Side-chain requirements of a minibinder against a DUF7674 protein

A site that mixes exposed hydrophobic groups with acidic side chains and open backbone poses a chemical problem: a binder must cover the nonpolar surface without stripping water from polar groups and leaving them unpaired. The target here, a DUF7674 domain-containing protein from Gammaproteobacteria, presented such a site to a helical minibinder of 86 residues. All structures and binding effects described here were computed, not measured.

Target sequence: MIDKEDAIKRLVKAYPYYLDELQRSMSSFLGGEGEILWFMMISSALSTAVTNSFTSNNYEFSDALFLEIENLIENGSQEVSDIVCTGFLESMQNQTKLPSRYWAPLLGKRATDFCKAMDDFHGVKTEGLVCYKA

Starting binder sequence: DDDDDDDEEREELEELLRRLRRGFRIFKREMREKKRLMRRLIDDSDDDDNDELEEALEDMEEEYDAVAERYSRLIQKLLKKIRELE

Backbone model:
Amino acid sequence: MIDKEDAIKRLVKAYPYYLDELQRSMSSFLGGEGEILWFMMISSALSTAVTNSFTSNNYEFSDALFLEIENLIENGSQEVSDIVCTGFLESMQNQTKLPSRYWAPLLGKRATDFCKAMDDFHGVKTEGLVCYKA
Amino acid sequence: DDDDDDDEEREELEELLRRLRRGFRIFKREMREKKRLMRRLIDDSDDDDNDELEEALEDMEEEYDAVAERYSRLIQKLLKKIRELE
Repeated sequence: MIDKEDAIKRLVKAYPYYLDELQRSMSSFLGGEGEILWFMMISSALSTAVTNSFTSNNYEFSDALFLEIENLIENGSQEVSDIVCTGFLESMQNQTKLPSRYWAPLLGKRATDFCKAMDDFHGVKTEGLVCYKA
Repeated sequence: DDDDDDDEEREELEELLRRLRRGFRIFKREMREKKRLMRRLIDDSDDDDNDELEEALEDMEEEYDAVAERYSRLIQKLLKKIRELE
């Protein structure tokens, strides 16, 4: 089971641009007693890194990243899996201006299932989601 | 066959609901802690320094409001859909 600290280490290893964003903005992810704000660190910094890279037409390491996203949803602790879905994936669907056709095809089955469920309740369609068989 | 599809759909929706409730709770806690820090920095600073901090606090509150609204609507819709499948 992958905990929050291991999840960050895995994401940094898979996607070096995430480390760059963390270093740029680390103070933004600390609370009043110096505690790490894990939801923001995993969701906001990661989605910003992906959006900035893809907007610059840089897709390097993207397959490795989204493979790790799928791994974290499946094998992460409940908290890690929840943050990846409700933080990162939700941010990619609803907060970035990056067209979803650039990132949605990279999602594994579990991430795709989450995004499709969210589409049903938002009344929108995330372009590029792949059809997986159960 | 139709009963099996409804059972699978209900289980998927219940899992999504639990996930959304847990994620939103974490988000609320973290935003509350970050708001507390920003308020202390504003209270401790000179008037000249406050504009940047106040703008950052407004941006954070706008982000919180947008996320909270989306989650509240999703949770309400999920609860309605799950009741329809019972």

In the starting model, the binder's first helix ran from a hydrophobic patch on the target (Phe114, Met118 and Phe121), past target Asp82 and Phe39, to the target loop containing Gly31 and Gly32. Its second helix also met the hydrophobic patch, along with target Thr86 and Glu90. Every edit was made in the binder, and each trial was compared with the parent sequence, meaning the best design at that point.

(1) Lys77Val/Lys81Tyr replaced two second-helix lysines that lay against target Phe121, with Lys77 also hydrogen bonding to its backbone. The variant underperformed the parent sequence in silico and was discarded. Both new residues still touched Phe121, but the hydrogen bond was gone, as was one between binder Arg19 and the backbone of target Ser81. Nonpolar contact alone apparently did not replace these polar interactions.

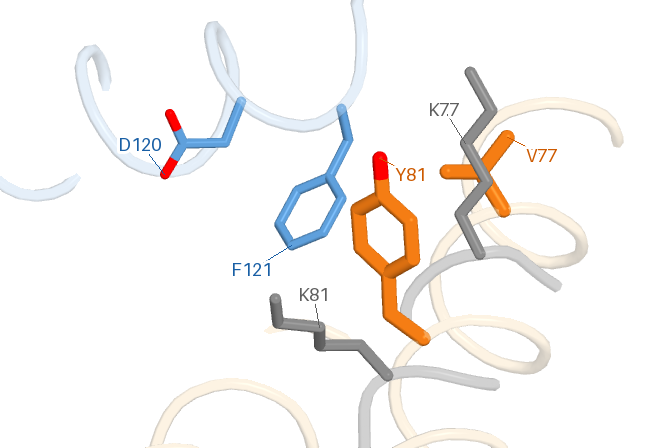
Lys77Val/Lys81Tyr beside target Asp120 and Phe121, with old side chains in gray, new ones in orange and target residues in blue. Here and below, any dashes link polar atoms that lie close in one sampled model; the discussion ignores those that don't recur across predictions.

(2) Arg19Leu altered a first-helix residue that formed a salt bridge with target Asp82, hydrogen bonded to target Ser81 and lay across target Cys85, Thr86 and Phe114. In silico, the edit underperformed. The variant could not be placed reliably on the target, so its contacts were unknown, but leucine plausibly lacked the reach and hydrogen-bonding ability suited to this partly polar surface.

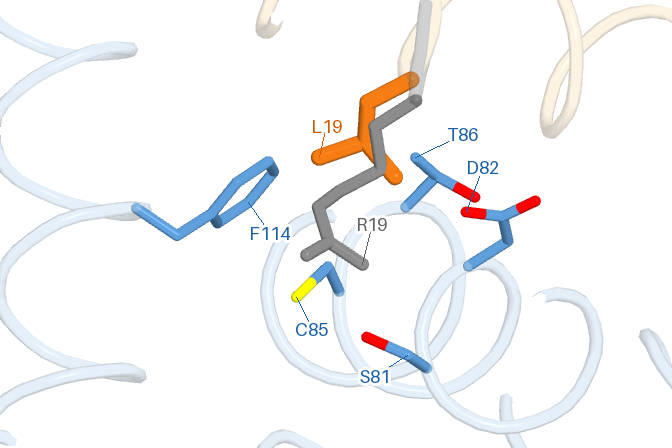
Arg19Leu with target Ser81, Asp82, Cys85, Thr86 and Phe114.

(3) Leu16Phe/Leu37Tyr introduced aromatic rings at two first-helix positions. Binder Leu16 had touched target Phe114 and Phe121, and binder Leu37 had rested on target Gly31 and Gly32. The pair outperformed the parent sequence in silico and was carried forward. Phe16 additionally reached target Ala117 and Met118, whereas Tyr37 met the same glycines. Fuller coverage of the hydrophobic patch was a likely reason, although neither edit was tested alone.

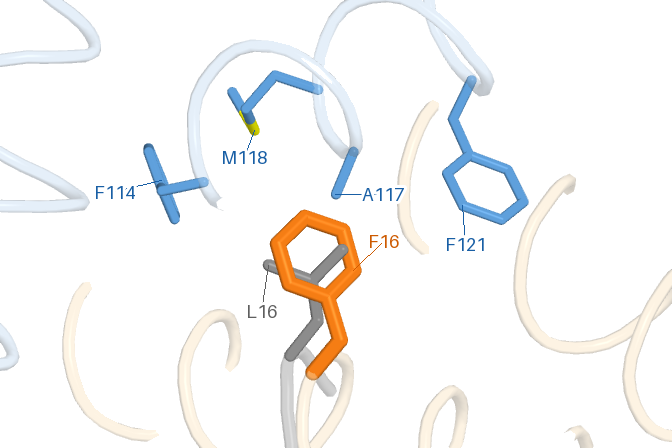
Leu16Phe among target Phe114, Ala117, Met118 and Phe121.

(4) Arg40Lys/Leu74Met changed one residue in each helix. Arg40 had bonded to the backbone of target Gly32 and paired with target Glu33, while Leu74 had sat against target Met118, Phe121 and His122. This variant underperformed in silico. Lys40 only grazed Gly32, and Met74 no longer met Phe121. Either loss might have mattered, since conserving charge or hydrophobicity does not conserve shape.

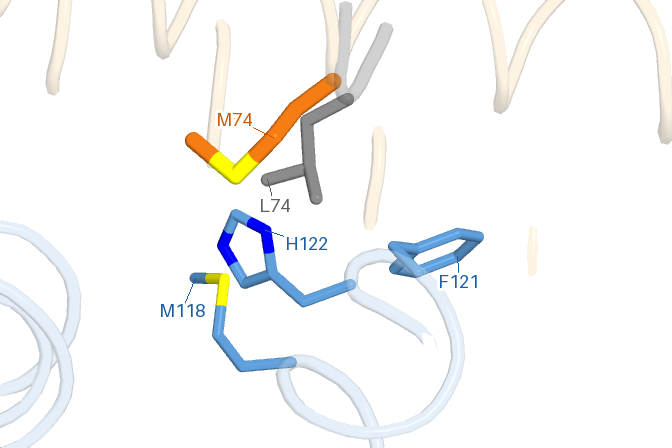
Leu74Met beside target Met118, Phe121 and His122.

(5) Leu78Val shortened a second-helix side chain that contacted target Phe121. It outperformed the parent sequence in silico and was retained. Val78 still touched Phe121, and binder Tyr71 gained packing against target Thr86. The smaller, beta-branched residue may have let the helix settle more closely, although the contacts explained the gain only in part.

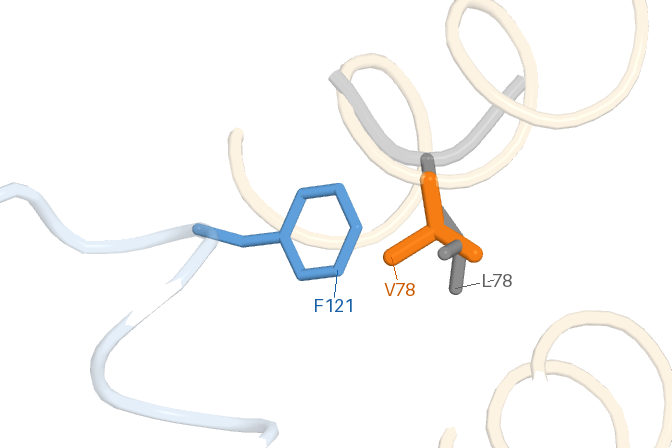
Leu78Val next to target Phe121.

(6) Ile26Gln/Glu33His replaced an isoleucine lying on target Phe39 and Glu79, and a binder glutamate that sat near the like charge of target Glu35 and shared a backbone hydrogen bond with target Gly32. The combination underperformed in silico. Yet Gln26 hydrogen bonded to Glu79 and reached target Ile83, while His33 bonded to Glu35. The contacts did not explain the result; possibly the new bonds failed to repay the cost of desolvation.

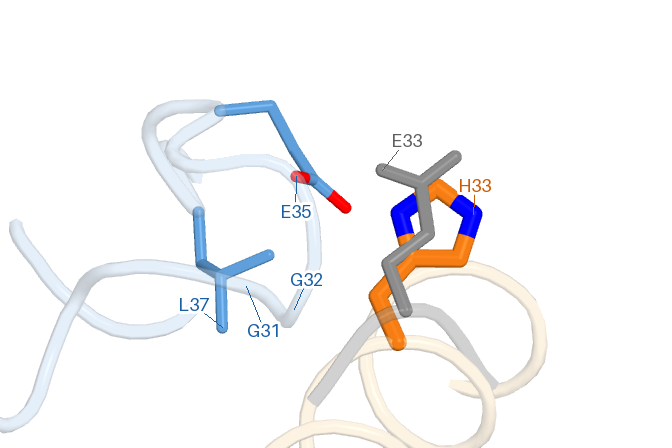
Glu33His with target Gly31, Gly32, Glu35 and Leu37.

(7) Arg19Tyr/Tyr37Phe exchanged the arginine that engaged target Ser81 and Asp82, and removed the hydroxyl from a ring now resting on target Leu30 and Gly31. The variant roughly matched the parent sequence in silico and was not adopted. Tyr19 formed no salt bridge but kept a hydrogen bond to Ser81 and packing against target Asp82, Cys85 and Phe114, while Phe37 preserved the loop contacts. Reach and hydrogen bonding therefore seemed more important at position 19 than charge itself.

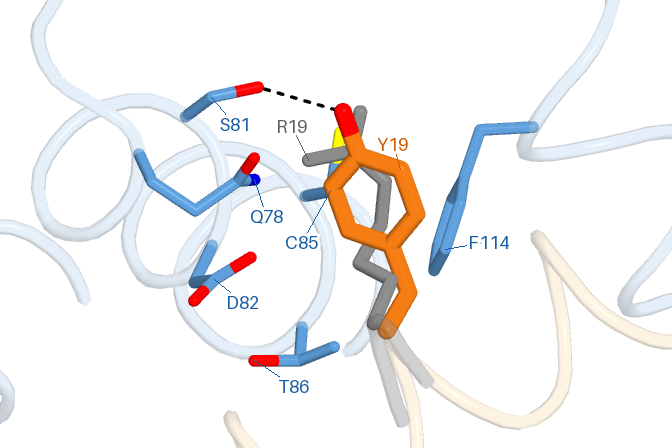
Arg19Tyr amid target Gln78, Ser81, Asp82, Cys85, Thr86 and Phe114.

(8) Phe16Trp/Leu74Ser/Lys81Asn changed three residues surrounding target Phe121, of which Phe16 and Leu74 also covered target Met118. In silico it underperformed the parent sequence. Trp16 reached target Asp113 but left Met118, Ser74 traded its packing for a hydrogen bond to target His122, and Asn81 scarcely reached Phe121. Uncovering the hydrophobic patch probably contributed, though the cost could not be assigned to one edit.

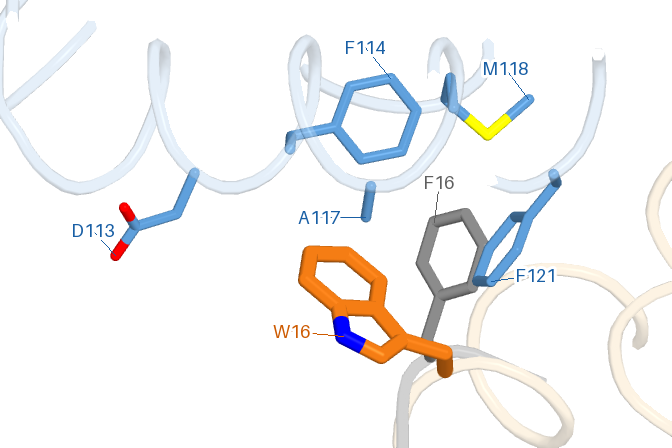
Phe16Trp with target Asp113, Phe114, Ala117, Met118 and Phe121.

(9) Glu30Gln neutralized a first-helix carboxylate that hydrogen bonded to the backbone of target Trp38, Phe39 and Met40. The amide underperformed the acid in silico. Of those bonds, Gln30 kept only the one to Phe39. Backbone NH groups at the start of a helix lack their usual partners, and a carboxylate can accept bonds from several while complementing the helix dipole. Glutamine was probably a poorer cap for this target helix.

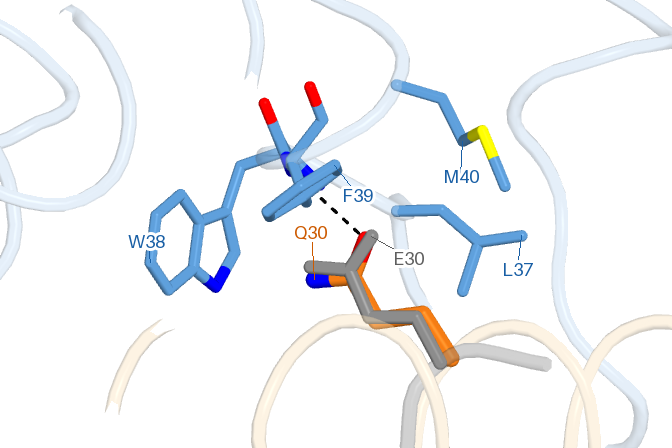
Glu30Gln facing target Leu37, Trp38, Phe39 and Met40.

(10) Arg19Val/Arg36Ala/Leu74Gln replaced the arginine at target Ser81 and Asp82, another that brushed target Gly32, and the leucine on target Met118, Phe121 and His122. The variant underperformed in silico by a wide margin. Val19 made only glancing contacts and Ala36 made no lasting ones, while Gln74 bonded to target Glu90 but left Phe121. Weakening both the polar centre and the hydrophobic patch could have accounted for the size of the loss.

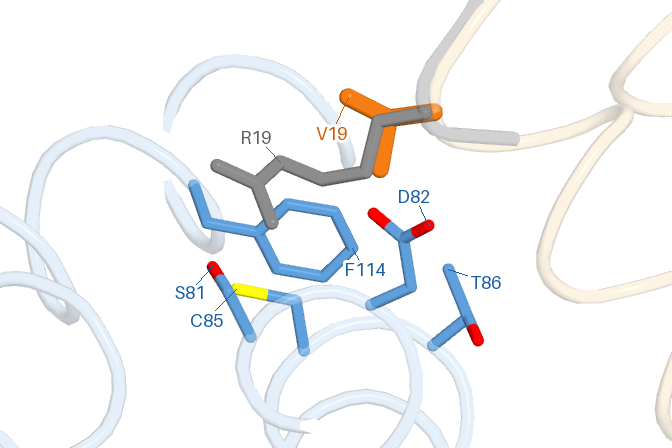
Arg19Val beside target Ser81, Asp82, Cys85, Thr86 and Phe114.

(11) Phe16Met/Arg29Leu substituted the ring on the hydrophobic patch and an arginine paired with target Glu79. Relative to the parent sequence, it underperformed in silico. Met16 retained contact with target Phe114, Met118 and Phe121 but not Ala117, and Leu29 had no persistent partner. Both the loss of a broad, rigid ring and that of the salt bridge were plausible causes.

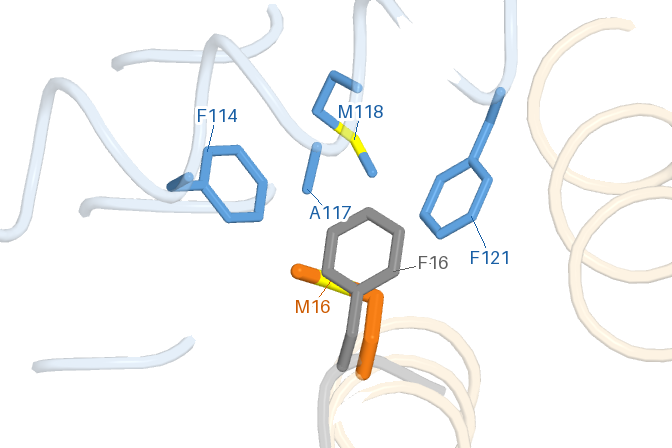
Phe16Met among target Phe114, Ala117, Met118 and Phe121.

(12) Tyr71Ser/Val78Ile edited the second helix, where Tyr71 lay on target Thr86 and bonded to its backbone, and Val78 touched target Phe121. Performance in silico was essentially unchanged, and the parent sequence was kept. Ser71 fell out of steady contact and binder Arg70 lost its salt bridge to target Glu90, while Ile78 still met Phe121. The lost interactions may have contributed little, unless isoleucine compensated for them.

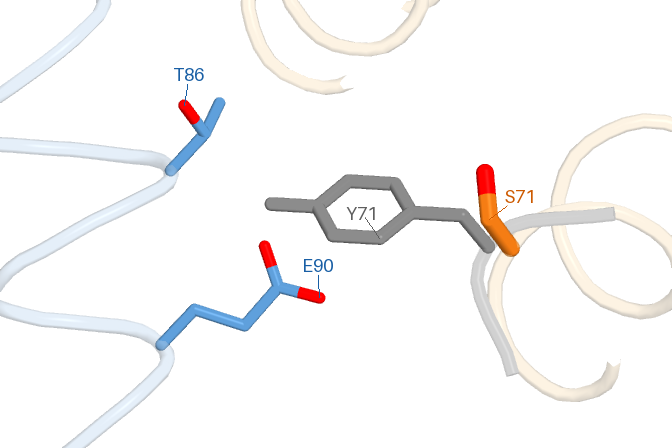
Tyr71Ser near target Thr86 and Glu90.

(13) Leu13Lys placed a charge at a first-helix position adjoining target Phe121. The edit underperformed in silico. Lys13 still touched the ring, although binder Arg70 lost contact with target His122. The contacts offered no clear explanation, but a flexible, charged chain was probably a poorer cover for an aromatic surface than leucine.

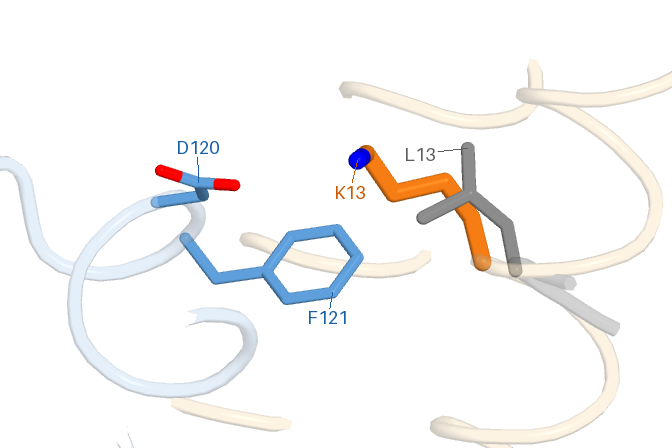
Leu13Lys beside target Asp120 and Phe121.

(14) Ile26Met/Lys34Asn/Asp47Gly combined two first-helix edits with one in the binder's loop. Ile26 had contacted target Phe39 and Glu79, Lys34 had lain against target Leu37 and Met40, and Asp47 had no regular target partner. The variant outperformed its parent in silico and became the new parent sequence. Met26 extended to target Ile83, Asn34 hydrogen bonded to the backbone of target Ser28 and Leu30, and Gly47 remained outside the interface. Added nonpolar packing and the pairing of exposed backbone both plausibly helped, but the three edits were not separated.

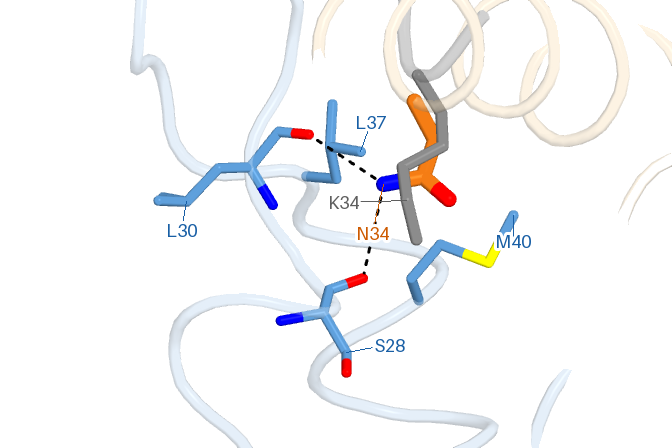
Lys34Asn with target Ser28, Leu30, Leu37 and Met40.

(15) Asp7Gln/Arg32Glu/Leu74Val changed two residues without stable target contacts, together with the leucine on target Met118, Phe121 and His122. In silico the variant was about level with the parent sequence, which stayed in place. Val74 kept all of leucine's partners, although binder Lys77 lost its bond to the Phe121 backbone. Position 74 appeared to tolerate a smaller aliphatic residue provided it still reached Phe121.

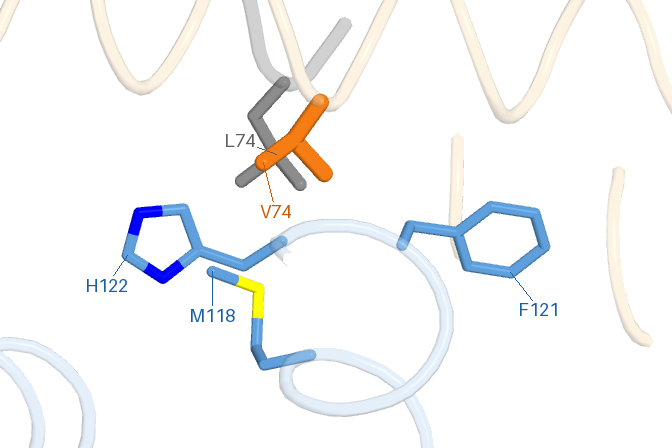
Leu74Val beside target Met118, Phe121 and His122.

(16) Met26Tyr/Tyr71Asn replaced the methionine on target Phe39, Glu79 and Ile83, and the tyrosine on target Thr86 and Glu90. The pair underperformed in silico. Tyr26 kept methionine's partners and added a hydrogen bond to target Asp82, but Asn71 disengaged, and binder Asn34 lost its bond to target Ser28. Because removing Tyr71 had been tolerated in trial 12, the bulky ring at position 26 was a possible, though unproven, cause.

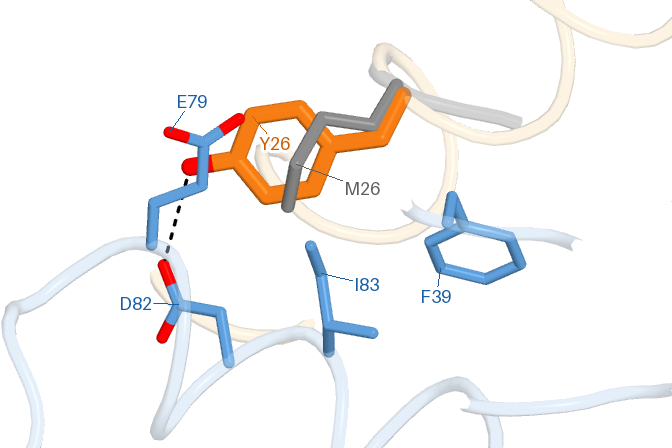
Met26Tyr among target Phe39, Glu79, Asp82 and Ile83.

(17) Met26Ala/Tyr37Gln/Val78Tyr acted along the whole interface: Met26 had covered target Phe39, Glu79 and Ile83, Tyr37 had met target Leu30 and Gly31, and Val78 had touched target Phe121. The variant greatly underperformed in silico. No dependable binding geometry emerged, so contacts could not explain the loss. Reduced packing at positions 26 and 37 and crowding at 78 were all possibilities.

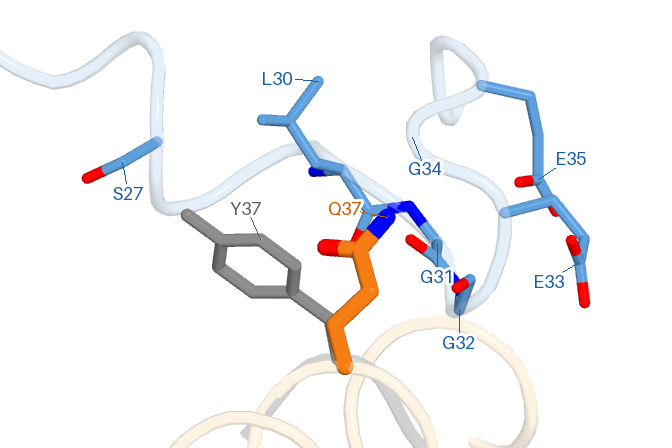
Tyr37Gln, overlaid on the parent's pose, near target Ser27, Leu30, Gly31, Gly32 and Glu33.

(18) Phe16Leu/Tyr37Leu/Leu74Arg restored the starting leucines in place of the rings on the hydrophobic patch and the glycine loop, and put a charge where Leu74 had met target Met118, Phe121 and His122. In silico, it underperformed the parent sequence severely. The modelled complex was too uncertain for contacts to be assigned. Undoing the edits of trial 3 probably contributed, as may the cost of burying a guanidinium group against nonpolar side chains.

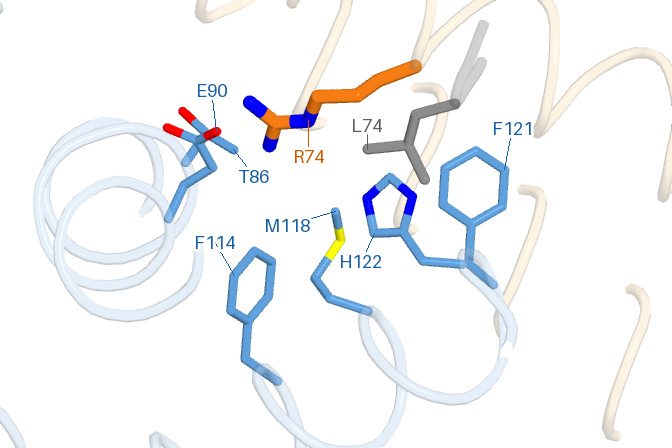
Leu74Arg with target Thr86, Glu90, Phe114, Met118, Phe121 and His122.

The best design overall was that of trial 14, which carried Leu16Phe/Ile26Met/Lys34Asn/Leu37Tyr/Asp47Gly/Leu78Val. It far outperformed the starting design in silico, and its interface was predicted with confidence.

Final binder sequence: DDDDDDDEEREELEEFLRRLRRGFRMFKREMRENKRYMRRLIDDSDGDDNDELEEALEDMEEEYDAVAERYSRLIQKVLKKIRELE

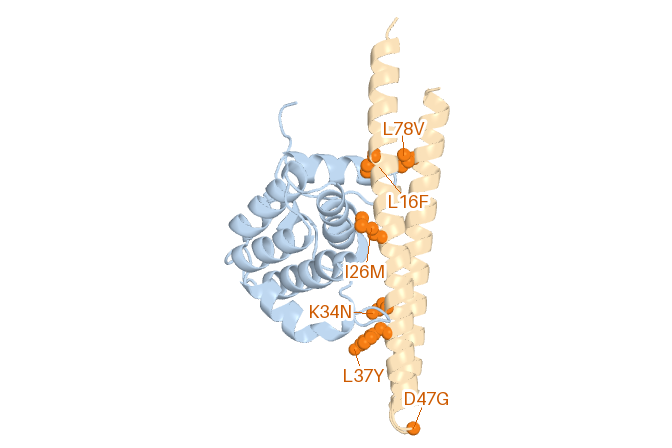
The final complex, with the target in pale blue, the binder in pale orange and side chains that differ from the start as orange spheres.

Taken together, the predictions favored a close nonpolar fit around target Phe114, Met118 and Phe121. On the binder, this meant leucine at position 13, phenylalanine at 16, leucine or valine at 74, and a beta-branched residue at 78, with Lys77 and Lys81 at the rim. Methionine at 26 suited the surface of target Phe39 and Ile83, and an aromatic ring at 37 suited the glycine loop. Many of these preferences rested on combined edits and were correspondingly less certain.

Among polar positions, the predictions favored glutamate at binder position 30 to cap the target helix beginning at Trp38, a long hydrogen-bonding residue (arginine or tyrosine) at 19 to reach target Ser81, and probably asparagine at 34 to pair with the target backbone. They disfavored aliphatic residues at 19, replacement of the carboxylate at 30 with an amide, and designs with polar or charged residues at 13 or 74. An added hydrogen bond was no guarantee of better predicted binding, particularly where it came at the expense of packing on the hydrophobic patch.